The target is a CENP-V/GFA domain-containing protein from Alphaproteobacteria.

Target sequence: MWPGGLPRLQPDGEQAMTTKTGSCLCGARAYEIDGEIDAVWICHCSLCRKASGGNGNAILIVPRSQFRWVRGEDHGVTFALRETYTITRCQTCGTPLPAEADEANIYVTAGTLDVPLGKGIRTHLFCASRADWDKDQDDVRYFDARSTGAG

Starting binder sequence: NPMSPQERAQHRFFQRQMVNYIKYGLEELIEETDDEDAREAFKELRALAEDLLENGLDRDPDEVLDEFLERAEGFGEEVGAEMREILRPFQ

A model of the two together, with the target as the first chain:
């Protein structure tokens, strides 16, 4: 249990249909995206697995005109590998958060969205580099919120 | 169907990351190798990376990786082996 409560997960009213919101784990950095979002892409190369700490780096790319920081725009720290691979994280909690993709676009870390996107992953890059533990296996358990065997 | 503008931006973003990573690995090899023939081969591969950053961000990433490997192997086994090591994150 975290002290101080969780970030809001429910936007007001009908704004949930057009405005997407996201934030870091501690809530110090938060953003909004307006407009249509096409799809999430995930890269499975080992650089992206290490940068995310997971099975890949799942992102959206949105036009800069559709993105705005609503809190904590200057509360980030940027790390660069060889000046070419950059990761920007919250200074307080380390969450990897949106940053410039190029002059016209922002990349958005899909895991930081606070509301349903309504779109799935449409593209998987470098599937040959997927971790062996990320592949389908027999005898997989699935829980909605808790184990069926918790008794 | 053709990619939307946002999908094209995503493709170009990941392609740029890949080719820049390859370019940097080649720059390290150019600095470190004692073999002049190998150094010249790495410089030619770096020139390919530079051209791809300008003109190849929309190309199929499988074709790009194949081109790097094919050209490197054409210079000989040592250059081919070094290129395979650089490409390992994407294999």
């Amino acid at each position: 249990m975290w002290p101080g409560g969780l970030p809001r997960l429910q936007p007001d009213g009908e704004q949930a249909m057009t405005t997407k919101t996201g934030s870091c784990l501690c809530g110090a950095r938060a953003y909004e995206i307006d407009g249509e979002i096409d799809a999430v892409w995930i890269c499975h190369c080992s650089l992206c697995r290490k940068a995310s700490g997971g099975n890949g780096n799942a992102i959206l790319i949105v036009p800069r005109s559709q993105f705005r920081w609503v809190r904590g725009e200057d509360h980030g720290v940027t790390f660069a590998l060889r000046e070419t691979y950059t990761i920007t994280r919250c200074q307080t909690c380390g969450t990897p958060l949106p940053a410039e993709a190029d002059e016209a676009n922002i990349y958005v870390t899909a895991g930081t969205l606070d509301v349903p996107l309504g779109k799935g992953i449409r593209t998987h890059l470098f599937c040959a580099s997927r971790a062996d533990w990320d592949k389908d296996q027999d005898d997989v358990r699935y829980f909605d919120a808790r184990s069926t065997g918790a008794g | 169907n053709p990619m939307s503008p946002q999908e094209r931006a995503q493709h170009r973003f990941f392609q740029r990351q890949m080719v820049n990573y390859i370019k940097y690995g080649l720059e390290e090899l150019i600095e470190e190798t004692d073999d002049e023939d190998a150094r010249e081969a790495f410089k030619e591969l770096r020139a390919l990376a530079e051209d791809l950053l300008e003109n190849g961000l929309d190309r199929d990433p499988d074709e790009v990786l194949d081109e790097f490997l094919e050209r490197a192997e054409g210079f000989g086994e040592e250059v081919g082996a070094e290129m395979r090591e650089i490409l390992r994150p994407f294999q």

All structures and outcomes here come from structure prediction, not measurement, and real binding may differ.

The first mutant carries F90Y and Q91N at the binder's C-terminus. F90 rests against target C45, L47 and F126, and Q91 makes a backbone hydrogen bond with target S129. Relative to the starting design, the pair is predicted to benefit binding. Y90 keeps C45 and F126, N91 only grazes target A128 and S129, and binder Y21 gains contacts with target L81 and R82. Neither edit can be credited alone. Both carry forward into the template, the best design so far.

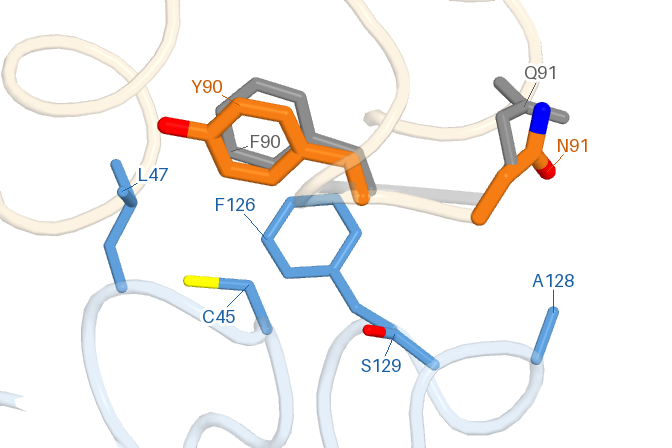
F90Y and Q91N beside target C45, L47, F126, A128 and S129, with old side chains gray, new ones orange and target residues blue. Here and below, any dashes link polar atoms that lie close in one sampled model; a bond that most other predictions lack is treated as absent in the text.

L65M changes a leucine in binder helix 3 that lies against target F126. The modelled complex binds about as tightly as the template, which keeps L65. Methionine reaches the same ring, suggesting that either nonpolar side chain serves.

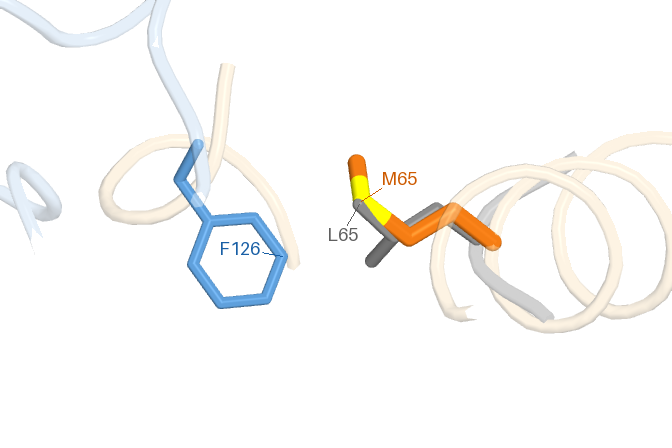
L65M beside target F126.

The next mutant combines R16K and Y90R. In helix 1, R16 just brushes target A101, while Y90 in helix 4 covers target C45 and F126. Predicted affinity is severely compromised. K16 sits much as arginine did, but R90 leaves both partners and only skims target R49. Replacing a ring with a charge on this nonpolar patch is the likelier cause, though the edits are not separated.

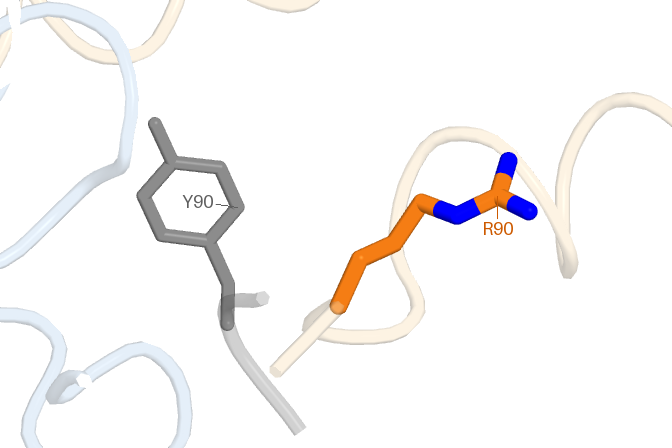
Y90R, with the old binder laid onto the new pose and no target residue near enough to draw.

Y21K alters a helix 1 tyrosine that contacts target L47, L81 and R82, with a backbone hydrogen bond to R82. The binder is expected to end up binding far worse. K21 touches L47 and target Y85 but loses L81 and R82, and several binder contacts with target W41 also go. Lysine probably replaces the broad ring poorly, and its charge may be unwelcome near R82.

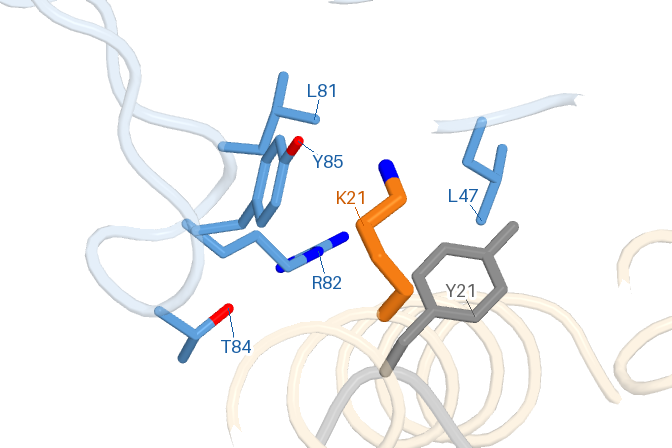
Y21K among target L47, L81, R82, T84 and Y85.

A9L and R16N change helix 1 residues at the edge of the interface: A9 lightly touches target I61 and N105, and R16 target A101. In this mutant, predicted binding is diminished. L9 packs more fully on I61 and N105, while N16 has no steady partner. Binder Q10 loses its hydrogen bond to target W41, and binder P61 leaves target F126. The larger leucine may nudge the helix, but either edit could be responsible.

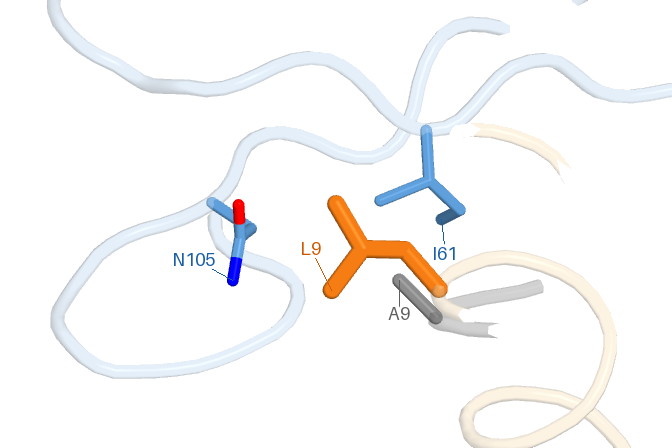
A9L beside target I61 and N105.

F13L changes a helix 1 ring that sits among target I59, I61, A101 and Y107. Relative to the template, the edit is likely detrimental to binding in the model. L13 retains only A101, and binder Y21 and L65 also lose contacts. Leucine appears too small to span this hydrophobic face of the target's strands.

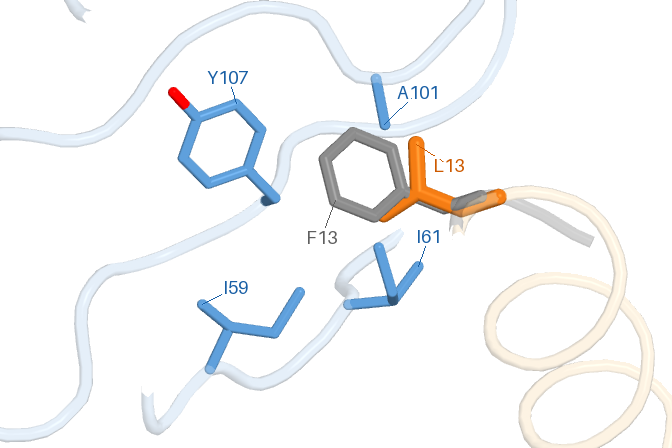
F13L among target I59, I61, A101 and Y107.

Y21F removes the hydroxyl from the binder ring lying against target L47, L81 and R82. The complex is predicted to bind about as tightly as the template, so Y21 stays. F21 loses L81 but keeps L47, R82 and the backbone hydrogen bond. The ring, rather than the hydroxyl, seems to be what counts.

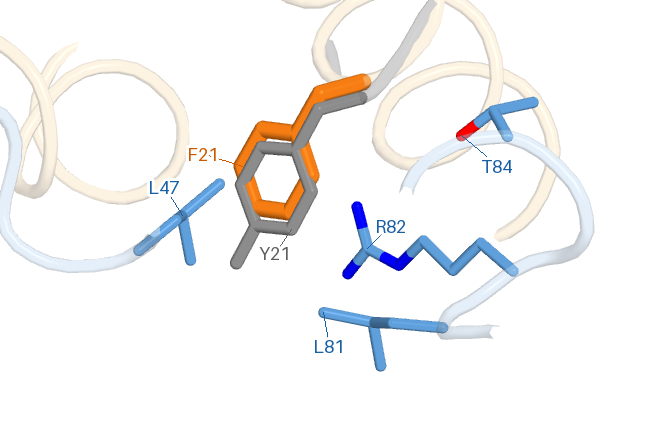
Y21F among target L47, L81, R82 and T84.

Y21S puts a small polar side chain at the same site by target L47, L81 and R82. Computed affinity is compromised. S21 hardly reaches L47 and target T84, and binder E28 loses its salt bridge to R82. Serine presumably leaves the ring's space empty, yet it costs less than lysine, consistent with an added penalty for positive charge here.

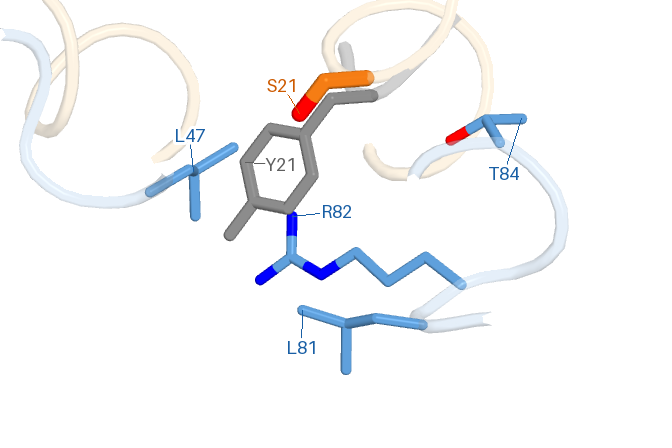
Y21S among target L47, L81, R82 and T84.

Q10R changes a helix 1 glutamine that contacts target W41, L60 and I61 and hydrogen-bonds to W41 and the I59 backbone. The binder is predicted to bind worse. R10 forms a salt bridge with target D38 and a hydrogen bond to the target A39 backbone. It keeps touching W41 and I61 but gives up I59 and L60, while binder M3 and E7 come off W41. The new polar bonds apparently do not repay the poorer fit in a largely nonpolar site.

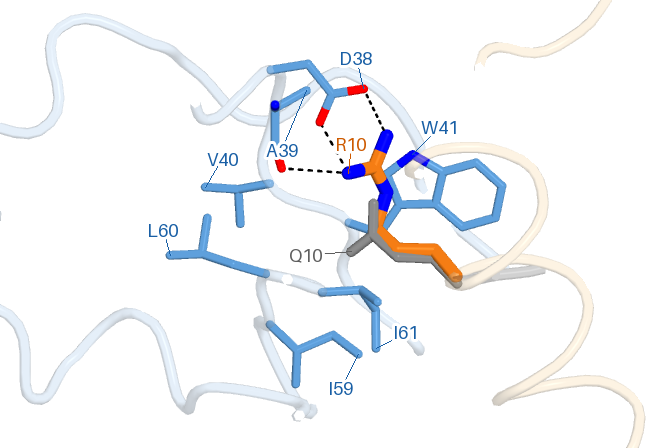
Q10R among target D38, A39, W41, I59, L60 and I61.

E7Q and A9V come together early in helix 1. E7 lies on target W41 and forms a salt bridge with target R122, and A9 grazes target I61 and N105. Modelled binding of this mutant is diminished. V9 packs against both neighbours, but Q7 loses the salt bridge and only brushes W41 and target D38. The missing charge is a plausible cause, although enlarging position 9 has also accompanied a loss before.

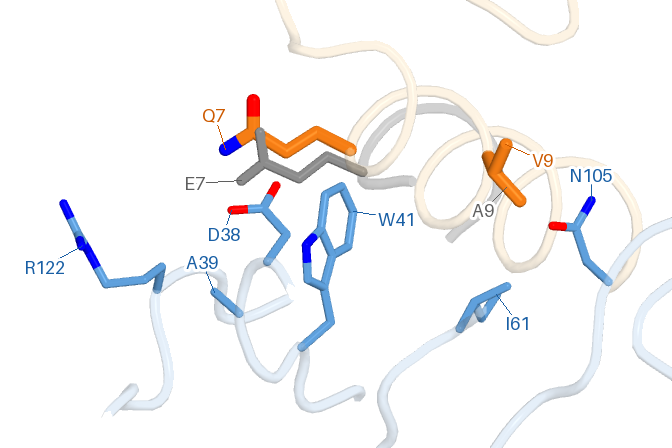
E7Q and A9V near target D38, A39, W41, I61, N105 and R122.

F14Y and Y21R alter two helix 1 rings. F14 nestles among target W41, C43, I59 and L125, and Y21 meets target L47, L81 and R82. Relative to the template, the pair is predicted to be strongly detrimental. Y14 keeps its neighbours and adds hydrogen bonds to the backbone of target W41 and N57. R21 keeps L47 but trades L81 and R82 for target C48 and Y85. The resemblance to Y21K points to the arginine, leaving the effect of F14Y unknown.

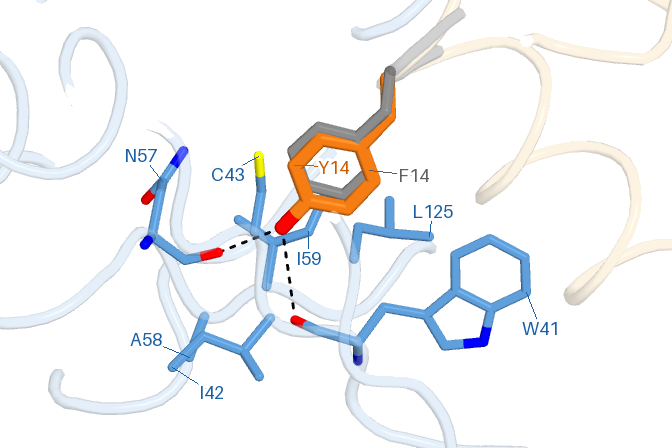
F14Y among target W41, C43, N57, I59 and L125.

P89Q changes a helix 4 proline that rests on target L47 and makes backbone hydrogen bonds with target S46 and S129. The complex is expected to bind far less tightly than the template. Q89 keeps L47 and adds a hydrogen bond to S46, but the S129 bond goes, as does the hold of binder Y21 on target R82. Proline's rigidity may set the shape of the binder's tail against the target.

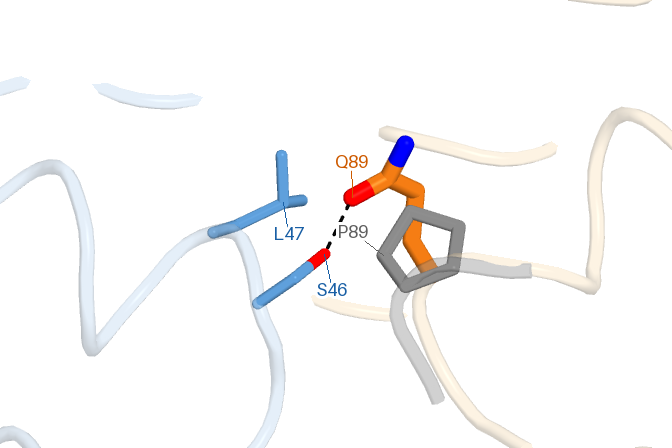
P89Q beside target S46 and L47.

N91D puts an acid at the binder's last position, where asparagine lightly touches target A128 and S129. Predicted affinity is compromised. D91 gains a backbone hydrogen bond with S129, while binder Y21 loses target R82. The local contacts do not explain the decline.

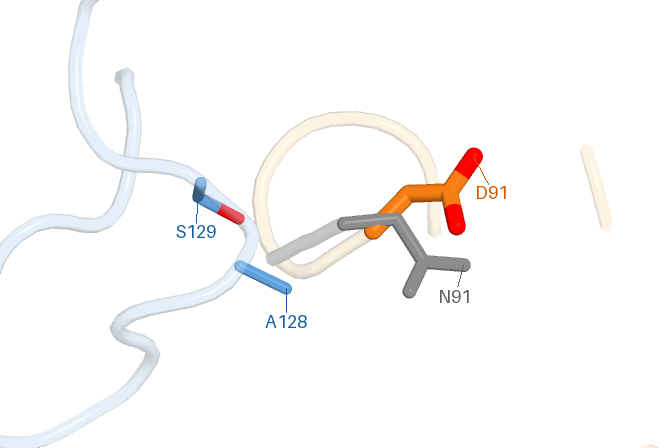
N91D beside target A128 and S129.

Q10I and G25H both fall in helix 1. Q10 sits against target W41, L60 and I61, hydrogen-bonding to W41 and the I59 backbone, and G25 is just within reach of target R82. In the model, the binder ends up binding about as well as before, and neither edit is kept. I10 replaces the hydrogen bonds with packing across W41, I59, L60 and I61, while H25 finds no lasting partner. The edits could each be neutral or could offset each other.

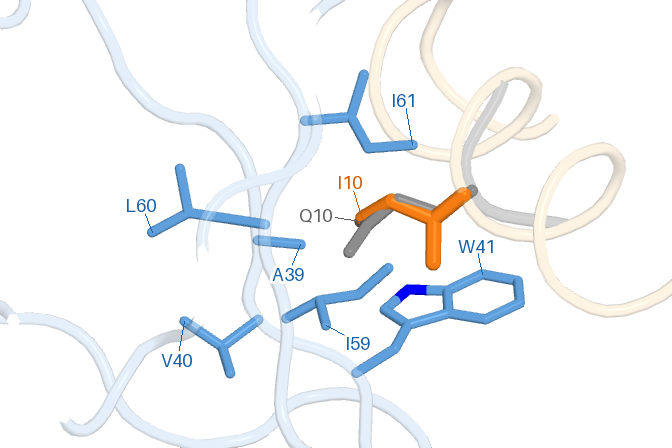
Q10I among target A39, V40, W41, I59, L60 and I61.

E7V and E28Y replace two helix 1 glutamates. E7 touches target W41 and pairs with target R122, and E28 pairs with target R82. Predicted binding of this mutant is greatly diminished. V7 stays on W41 and Y28 merely skims R82, so both salt bridges are lost. Binder E31 picks up R82, apparently without making up the difference. Acids seem to suit these arginines, though the share of each edit is unknown.

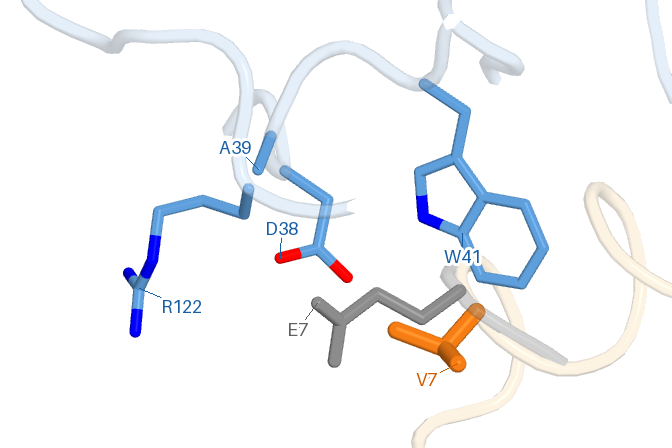
E7V near target D38, A39, W41 and R122.

F13Q and Q17E change successive turns of helix 1. F13 covers target I59, I61, A101 and Y107, and Q17 leans on target Y85. Relative to the template, the pair is likely to be highly detrimental in the model. The prediction cannot place the binder reliably, so no new contacts can be read. Given F13L, losing the ring probably contributes, and the new charge at 17 may add to it.

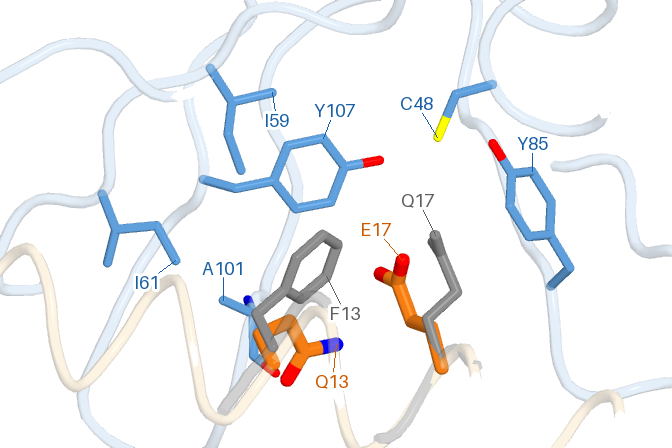
F13Q and Q17E, laid onto the earlier design's pose, near target C48, I59, I61, Y85, A101 and Y107.

Q10I now comes alone, replacing the glutamine that hydrogen-bonds to target W41 and I59 and touches target L60 and I61. The complex is predicted to bind more tightly than the template, and the edit is kept. I10 packs against all of these residues. Binder E7 now hydrogen-bonds to W41 and binder Y24 to target R82, although binder F14 leaves W41 and Y21 leaves R82. A branched nonpolar side chain seems to suit this site better than glutamine or arginine, and G25H probably masked the gain earlier.

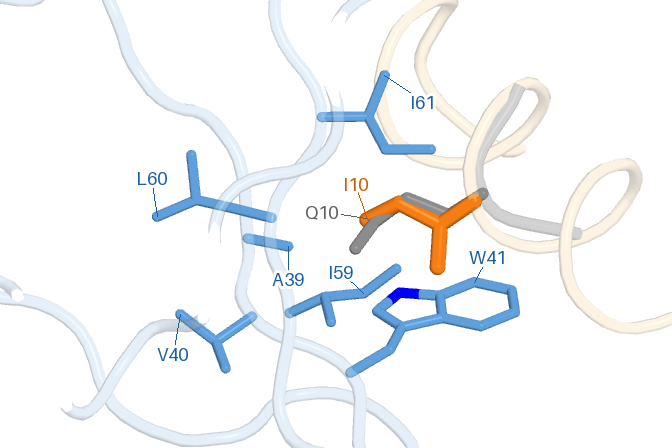
Q10I among target A39, V40, W41, I59, L60 and I61.

The best design carries Q10I, F90Y and Q91N. It is predicted to bind far better than the start, with a confidently modelled interface.

Final binder sequence: NPMSPQERAIHRFFQRQMVNYIKYGLEELIEETDDEDAREAFKELRALAEDLLENGLDRDPDEVLDEFLERAEGFGEEVGAEMREILRPYN

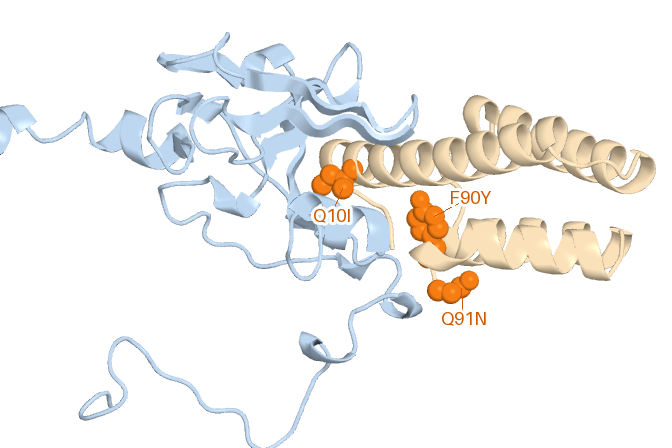
The final complex, with the target pale blue, the binder pale orange and side chains that differ from the start as orange spheres.

The predictions favor a binder whose helix 1 lays nonpolar side chains across the target's strands: isoleucine at 10 against W41 and I59 to I61, and phenylalanine at 13 against I59, I61, A101 and Y107. Binder F14 fills the neighbouring site by target C43 and L125, though it is never changed alone. Position 21 wants tyrosine or phenylalanine against target L47. Glutamates at 7 and 28, facing target R122 and R82, and alanine at 9 look worth keeping, on the evidence of paired edits only.

Toward the binder's C-terminus, the predictions favor proline at 89 by target S46 and L47, an aromatic ring at 90 by target C45 and F126, and asparagine over aspartate at 91. Leucine or methionine serves at 65. They disfavor shrinking the rings at 13 and 21, placing positive charge at 10, 21 and probably 90, and trading close nonpolar packing for an extra hydrogen bond or salt bridge.